Here is our target, a ClbS/DfsB family four-helix bundle protein from Chloroflexota: MDREELLKQMHAGRERLNEALGRVDESRMTVPVLPNDWSVKDLVAHIGWWEQRITGLYTVLSRGELPGADNDMPVDALNARVYAENRDRSLAEVVRDERDAYQALLWLAESAPDDDLFNPDRFAWTEGEPFVRWIISNTYGHYDEHLPDLLVWLNT

And here is the starting design, a 70-residue minibinder: RKLSPEEREKAIEEYEKFFEKAFRRFEKRFEQILEEEDEDSEEKLERVTEKFEENLEALLEDFFDFLEEN

Folding the sequences together gives this model.
């Protein structure tokens, strides 16, 4: 994978996510229609939280520092905490923060050195995986994990 | 709210994996700093060790909260 292919896949994944979200009436965004009693708002907050973590992770790794625990904790515990912390946030705030988090990752994908993104040995913390894996897993890879549940609901 | 006994055991096993990762990542970075032998290596080792201790405390606190709730 190179930068051009990454950006192509990020844009395509974003289009898939935005198309599905665009089918949801605003009044239904807060109704718990997804598995585990999640609303679409809860899903957007969840996606945004994971996206915003990756820009910070890159910064810390680029400085040669050890990343914080939130980058290596049980996922279910983190997801439960994120759900609880974001439940009372407004829809507008949640949507805005998710968009800002994605734009920061897009900027990172556009501007970071190839070596930082694609060299599997660049950072010891990634243990032989290239950093781009974290960008993929927290953008279009992550959207594609959740899109089936959203699309099932939208098609019923 | 309550996990089944099987779900609880699975979650405990996940915590164990993350403790192991925290130690492994700390050890790798610590060794790397020693091999680099930069002028500021002692300062880097101190910072990495402090961060590792913070990470362990965060994992332990989260784990104990999990045990109290389940």
């Amino acid at each position: 994978m190179d930068r051009e292919e990454l950006l192509k896949q990020m844009h395509a994944g974003r289009e898939r996510l935005n198309e599905a979200l665009g089918r949801v009436d605003e009044s239904r965004m807060t109704v718990p229609v997804l598995p585990n009693d999640w609303s679409v708002k809860d899903l957007v907050a969840h996606i945004g939280w994971w996206e915003q973590r990756i820009t910070g992770l890159y910064t810390v790794l680029s400085r040669g520092e050890l990343p914080g625990a939130d980058n290596d904790m049980p996922v279910d515990a983190l997801n439960a905490r994120v759900y609880a912390e974001n439940r009372d946030r407004s829809l507008a705030e949640v949507v805005r923060d998710e968009r800002d988090a994605y734009q920061a990752l897009l900027w990172l994908a556009e501007s970071a050195p190839d070596d930082d993104l694609f060299n599997p040995d660049r950072f010891a913390w990634t243990e032989g995986e290239p950093f781009v894996r974290w960008i993929i897993s927290n953008t279009y890879g992550h959207y594609d994990e959740h899109l089936p549940d959203l699309l099932v609901w939208l098609n019923t | 709210r309550k996990l089944s006994p099987e779900e609880r055991e699975k979650a405990i096993e996940e915590y164990e994996k993350f403790f192991e990762k925290a130690f492994r990542r700390f050890e790798k970075r610590f060794e790397q700093i020693l091999e680099e032998e930069d002028e500021d290596s002692e300062e880097k080792l101190e910072r990495v060790t402090e961060k590792f201790e913070e990470n362990l405390e965060a994992l332990l606190e989260d784990f104990f909260d999990f045990l109290e709730e389940n």

The site has two main stretches. One runs from target R63 to P74, with nonpolar L66, M73 and P74 among acidic E65 and D72. The other includes A124, W125 and acidic E127. The binder's first helix spans both, while its second follows the stretch around L66 and M73.

Every structure and outcome you will meet is computed, not measured by experiment. We compare each mutant with the best design so far, the reference. Substitutions are always in the binder.

The F26→Y, N55→S form of the binder is predicted to grip the target far less tightly. Originally, F26 grazes target L66, while N55 hydrogen-bonds to the backbone of target P67 and A69. Serine may be too short for those bonds, but the mutant has no reliable modelled placement, so we cannot tell.

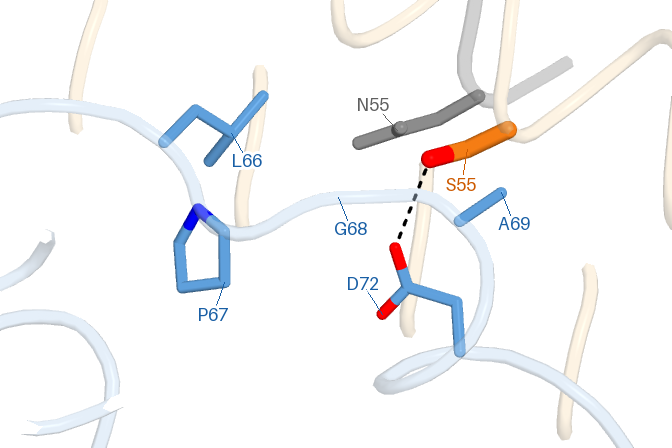
N55→S beside target P67, G68 and A69, with the old side chain gray, the new one orange and target residues blue. The close-ups each come from a single predicted structure, whose polar contacts are dashed; a bond that most other predictions lack is treated as absent in the text.

If the binder undergoes Q32→E and L59→N, its complex is expected to form about as readily. Position 32 only brushes target A124 either way. Asparagine loosens leucine's contact with target M73, and binder R25 loses its salt bridge to target D72, so neither interaction seems essential. We keep the starting design.

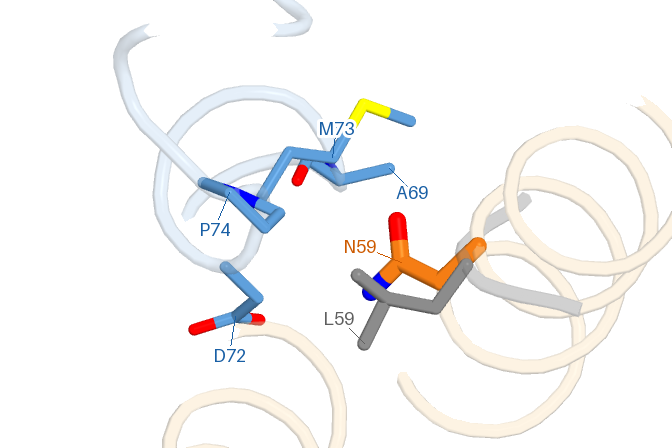
L59→N near target A69, D72 and M73.

Next we evaluate A22→M with R29→V, which greatly helps predicted binding. Methionine reaches target D72, where alanine had no steady contact. Valine gives up arginine's hydrogen bond to the target G64 backbone and settles against target L66 and W125, plausibly a better match for those nonpolar side chains. Binder K28 and Q32 also come to rest on target A124. This pair becomes the reference.

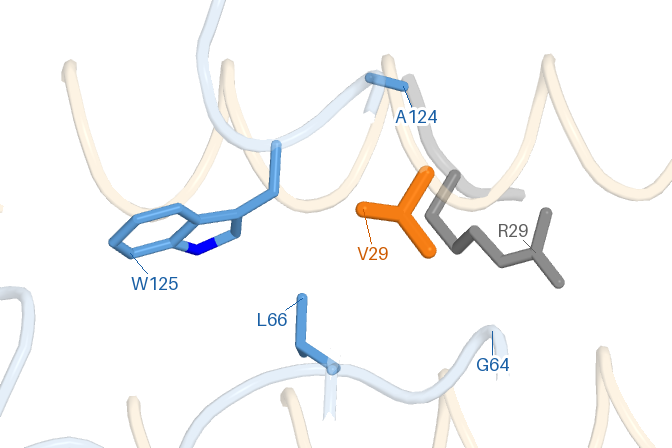
R29→V among target G64, L66 and W125.

For K28→R with F52→W, the model expects binding to hold. Arginine keeps lysine's contacts with target A124 and E127 and adds a hydrogen bond to the A124 backbone, to no evident benefit. Tryptophan, like phenylalanine, only skims target L66. The reference stands.

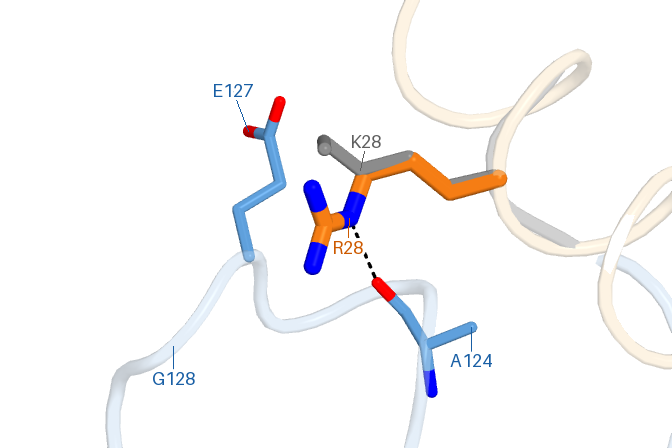
K28→R beside target A124 and E127.

The M22→Y, Q32→Y form grips far less tightly in the prediction. Y22 touches target L66 as well as D72, while Y32 stays against target A124 but loses glutamine's backbone hydrogen bond. Binder V29 and V48 lose contact with L66, and binder Y15 with target P74, suggesting that the added bulk disturbs the fit.

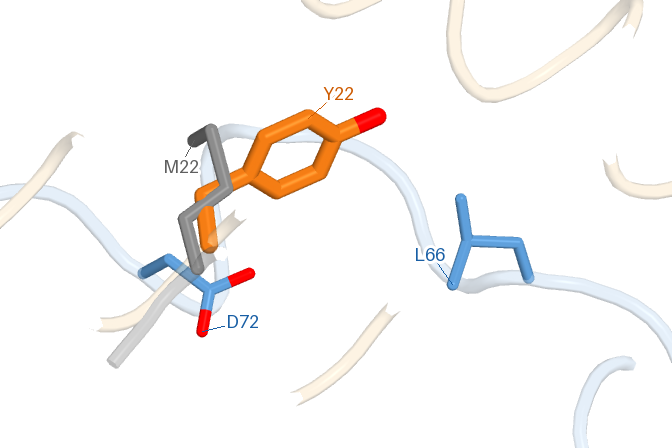
M22→Y with target L66 and D72.

With F18→L and K28→A, the complex is expected to form more readily. Leucine retains only target P74 from phenylalanine's contacts with D72, M73 and P74, and alanine keeps target A124 while releasing E127. Binder N55 gains a hydrogen bond to D72, binder R25 loses its salt bridge there, and binder V48 meets target E65. Smaller side chains may let the helices seat better. Both substitutions join the reference.

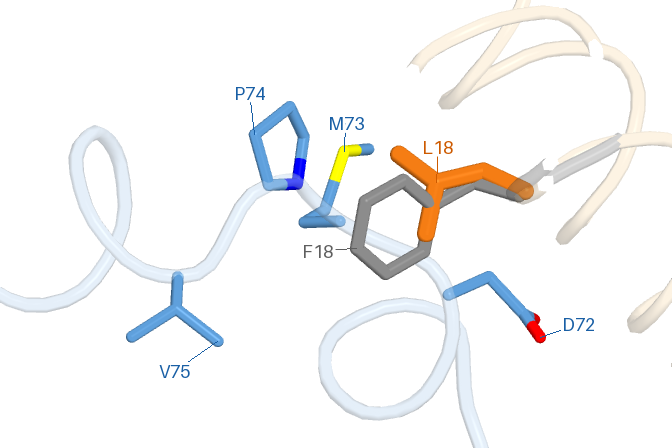
F18→L near target D72, M73 and P74.

Now consider A28→Q with V48→F, which badly hurts predicted binding. Glutamine only grazes target A124, where alanine sat snugly. Phenylalanine keeps valine's contact with target L66 but loses E65, and binder V29 comes away from L66. Crowding around that leucine is a plausible cause, though either substitution could contribute.

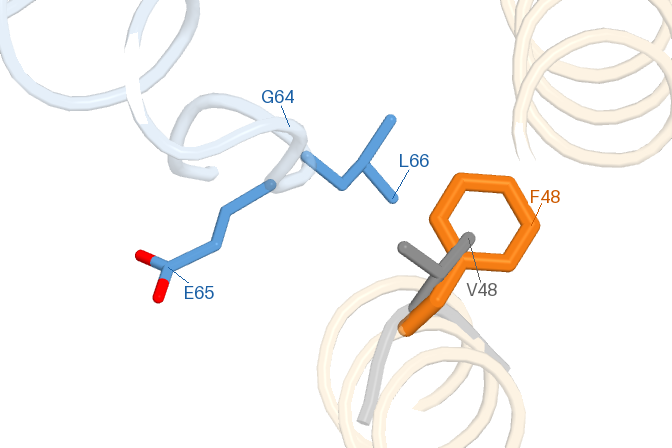
V48→F beside target E65 and L66.

For M22→Y with R47→F, the model expects binding to fall sharply. Tyrosine stays on target D72 and hydrogen-bonds to the target A69 backbone, but binder N55 loses its bond to D72, and binder Y15 and D62 leave target P74 and M73. F47 touches target E65 without arginine's salt bridge. Both Y22 mutants fare poorly, which casts suspicion on the ring.

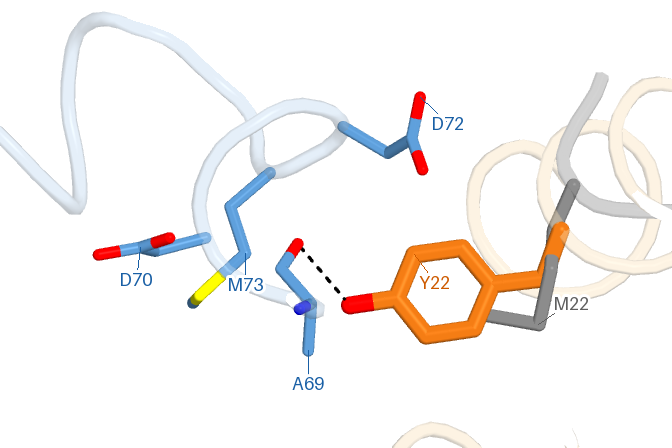
M22→Y near target A69, D72 and M73.

The V29→A, K51→R form is predicted to grip less tightly. Arginine extends lysine's contact with target L66 to P67 and G68, and hydrogen-bonds to the L66 backbone. Alanine, however, scarcely reaches L66 and leaves target W125 altogether. The likeliest reading is that the extra contacts cannot make up for valine's lost nonpolar packing.

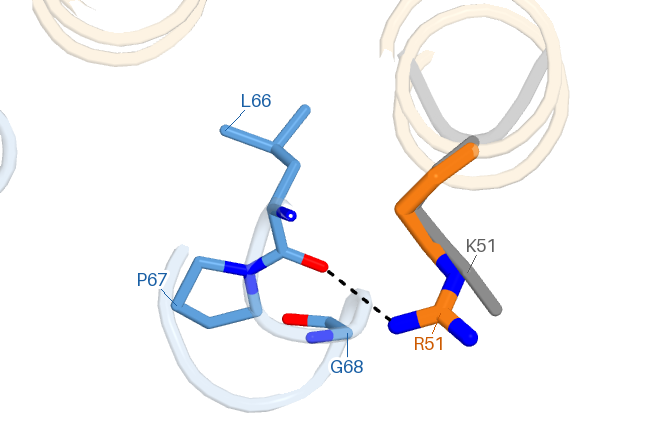
K51→R along target L66, P67 and G68.

If the binder undergoes A58→E and D62→Q, the modelled complex forms about as readily. Glutamate firms up a faint contact with target A69, and glutamine lies against target M73 as aspartate did, so charge at 62 seems unnecessary. Binder N55 loses its bond to target D72 with no net effect. We keep the reference.

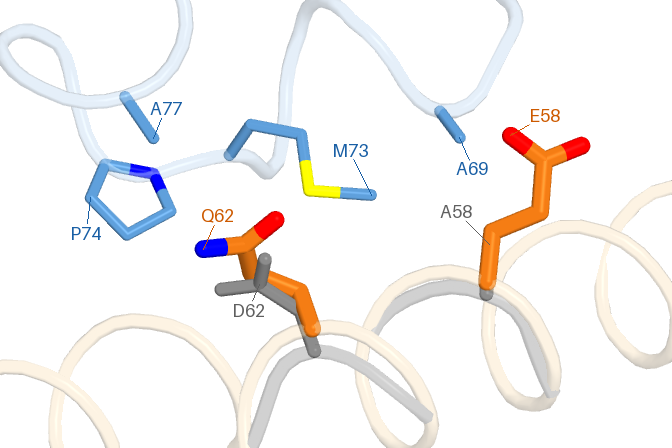
D62→Q and A58→E near target A69 and M73.

We then evaluate R24→N with A28→G, which neither helps nor hurts predicted binding. Asparagine gives up arginine's salt bridge to target E127, and glycine retains just a trace of alanine's contact with target A124. Binder R25 still pairs with E127, which may make the R24 bridge dispensable.

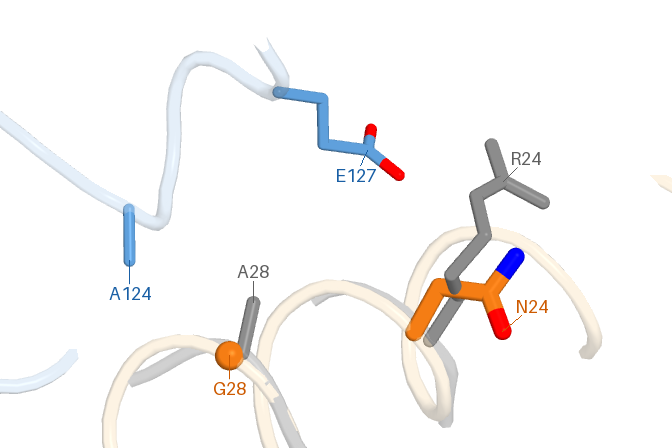
R24→N and A28→G beside target A124 and E127.

For R25→F with D62→E, the model expects binding to drop steeply. Phenylalanine touches target L66, P67, A124 and W125, but cannot replace arginine's salt bridge to E127 or its hydrogen bond to the W125 backbone. E62 adds target P74 and A77 to its M73 contact, while binder M22, R24 and A28 lose contacts. Since position 62 tolerated glutamine, losing R25 is the likelier cause.

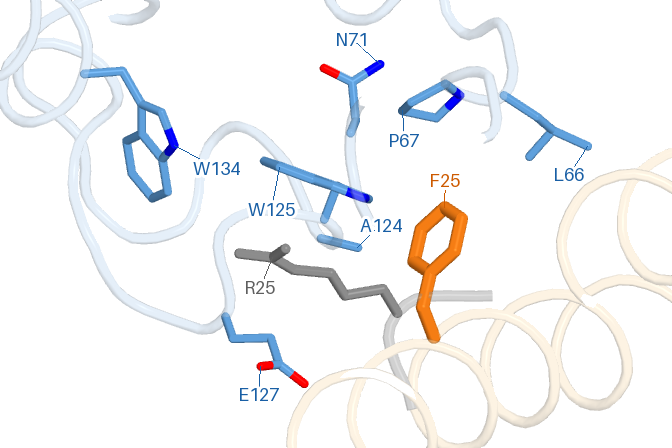
R25→F among target L66, P67, W125 and E127.

The R24→S, R47→L form is expected to grip about as tightly. Serine trades the salt bridge with target E127 for a hydrogen bond, and leucine loses the bridge to target E65, finding no steady partner. Neither bridge appears essential, which further implicates tyrosine in the earlier M22→Y, R47→F mutant.

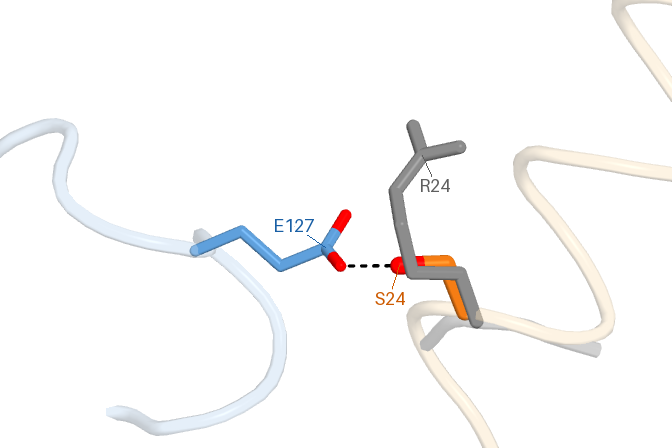
R24→S beside target E127.

Give the binder M22→S and V29→I, and its complex is predicted to form about as readily. Serine stays against target D72 and adds a hydrogen bond, so methionine's length seems optional. Isoleucine, branched and nonpolar like valine, preserves the contacts with target L66 and W125. The reference is unchanged.

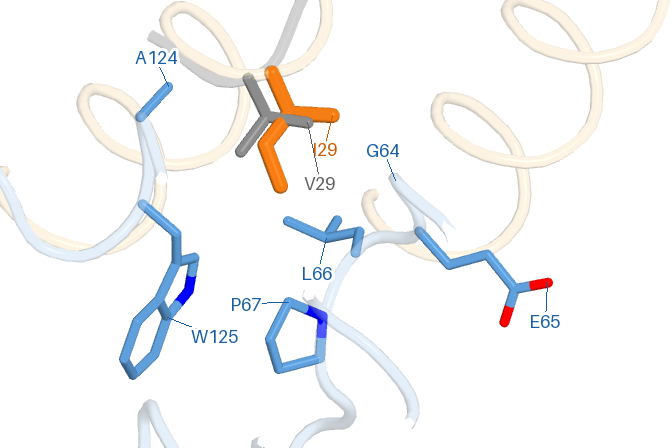
V29→I near target L66 and W125.

Next comes M22→A with V29→R, which greatly hurts computed binding. These are the starting residues again: alanine hardly reaches target D72, and arginine leaves target L66 and W125 for the G64 backbone. Binder A28 and Q32 lose their hold on target A124. The pair evidently matters, though we cannot divide the effect between them.

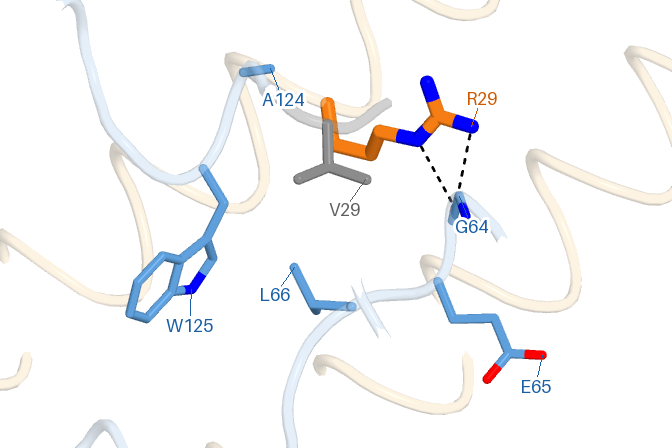
V29→R among target G64, L66 and W125.

For R24→V with N55→T, the model expects binding to fall a long way. Valine loses the salt bridge to target E127, a loss we have seen tolerated. Threonine touches target A69 and D72 but makes none of asparagine's hydrogen bonds to D72 or the P67 and A69 backbone. Other mutants managed without the D72 bond, so suspicion falls on the backbone bonds.

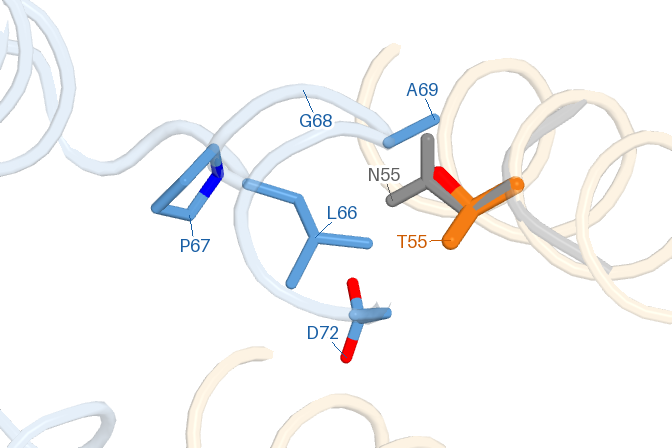
N55→T beside target P67, A69 and D72.

The Q32→I, D62→N form is predicted to grip about as tightly. Isoleucine drops glutamine's hydrogen bonds to the backbone of target R122 and A124, while asparagine keeps aspartate's contact with target M73. Both positions look forgiving, and the reference stays.

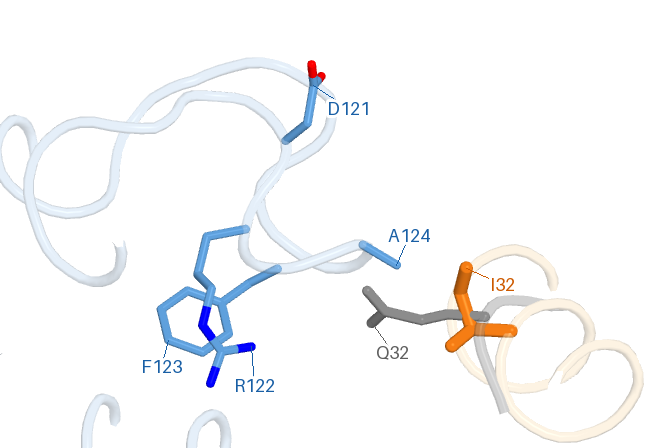
Q32→I near target R122 and A124.

Our best design, then, carries F18→L, A22→M, K28→A and R29→V, and is predicted to bind far better than the start, with a confidently modelled interface: RKLSPEEREKAIEEYEKLFEKMFRRFEAVFEQILEEEDEDSEEKLERVTEKFEENLEALLEDFFDFLEEN

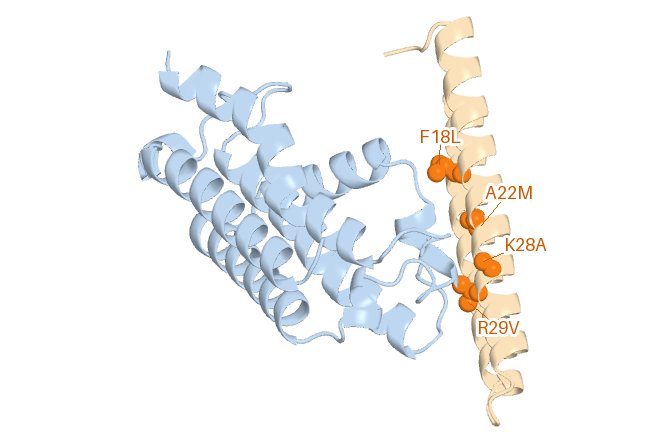
The final complex, with the target pale blue, the binder pale orange and side chains that differ from the start as orange spheres.

So what does this target want? Remembering that substitutions always came in pairs, the predictions favor a branched nonpolar residue, valine or isoleucine, at binder position 29 against target L66 and W125. They favor arginine at 25, for target E127 and the W125 backbone, and asparagine at 55, for the backbone of target P67 and A69. Around these, modest side chains do well: leucine at 18 on target P74, methionine or serine at 22 on D72, alanine or glycine at 28 by A124, and valine at 48 on L66.

Binder positions 24, 32, 47 and 62 allow more freedom. The predictions argue against aromatic rings at 22, 25 and 48, alanine or arginine at 29, and serine or threonine at 55. Added contacts seem to count for little when they come at the expense of the central fit.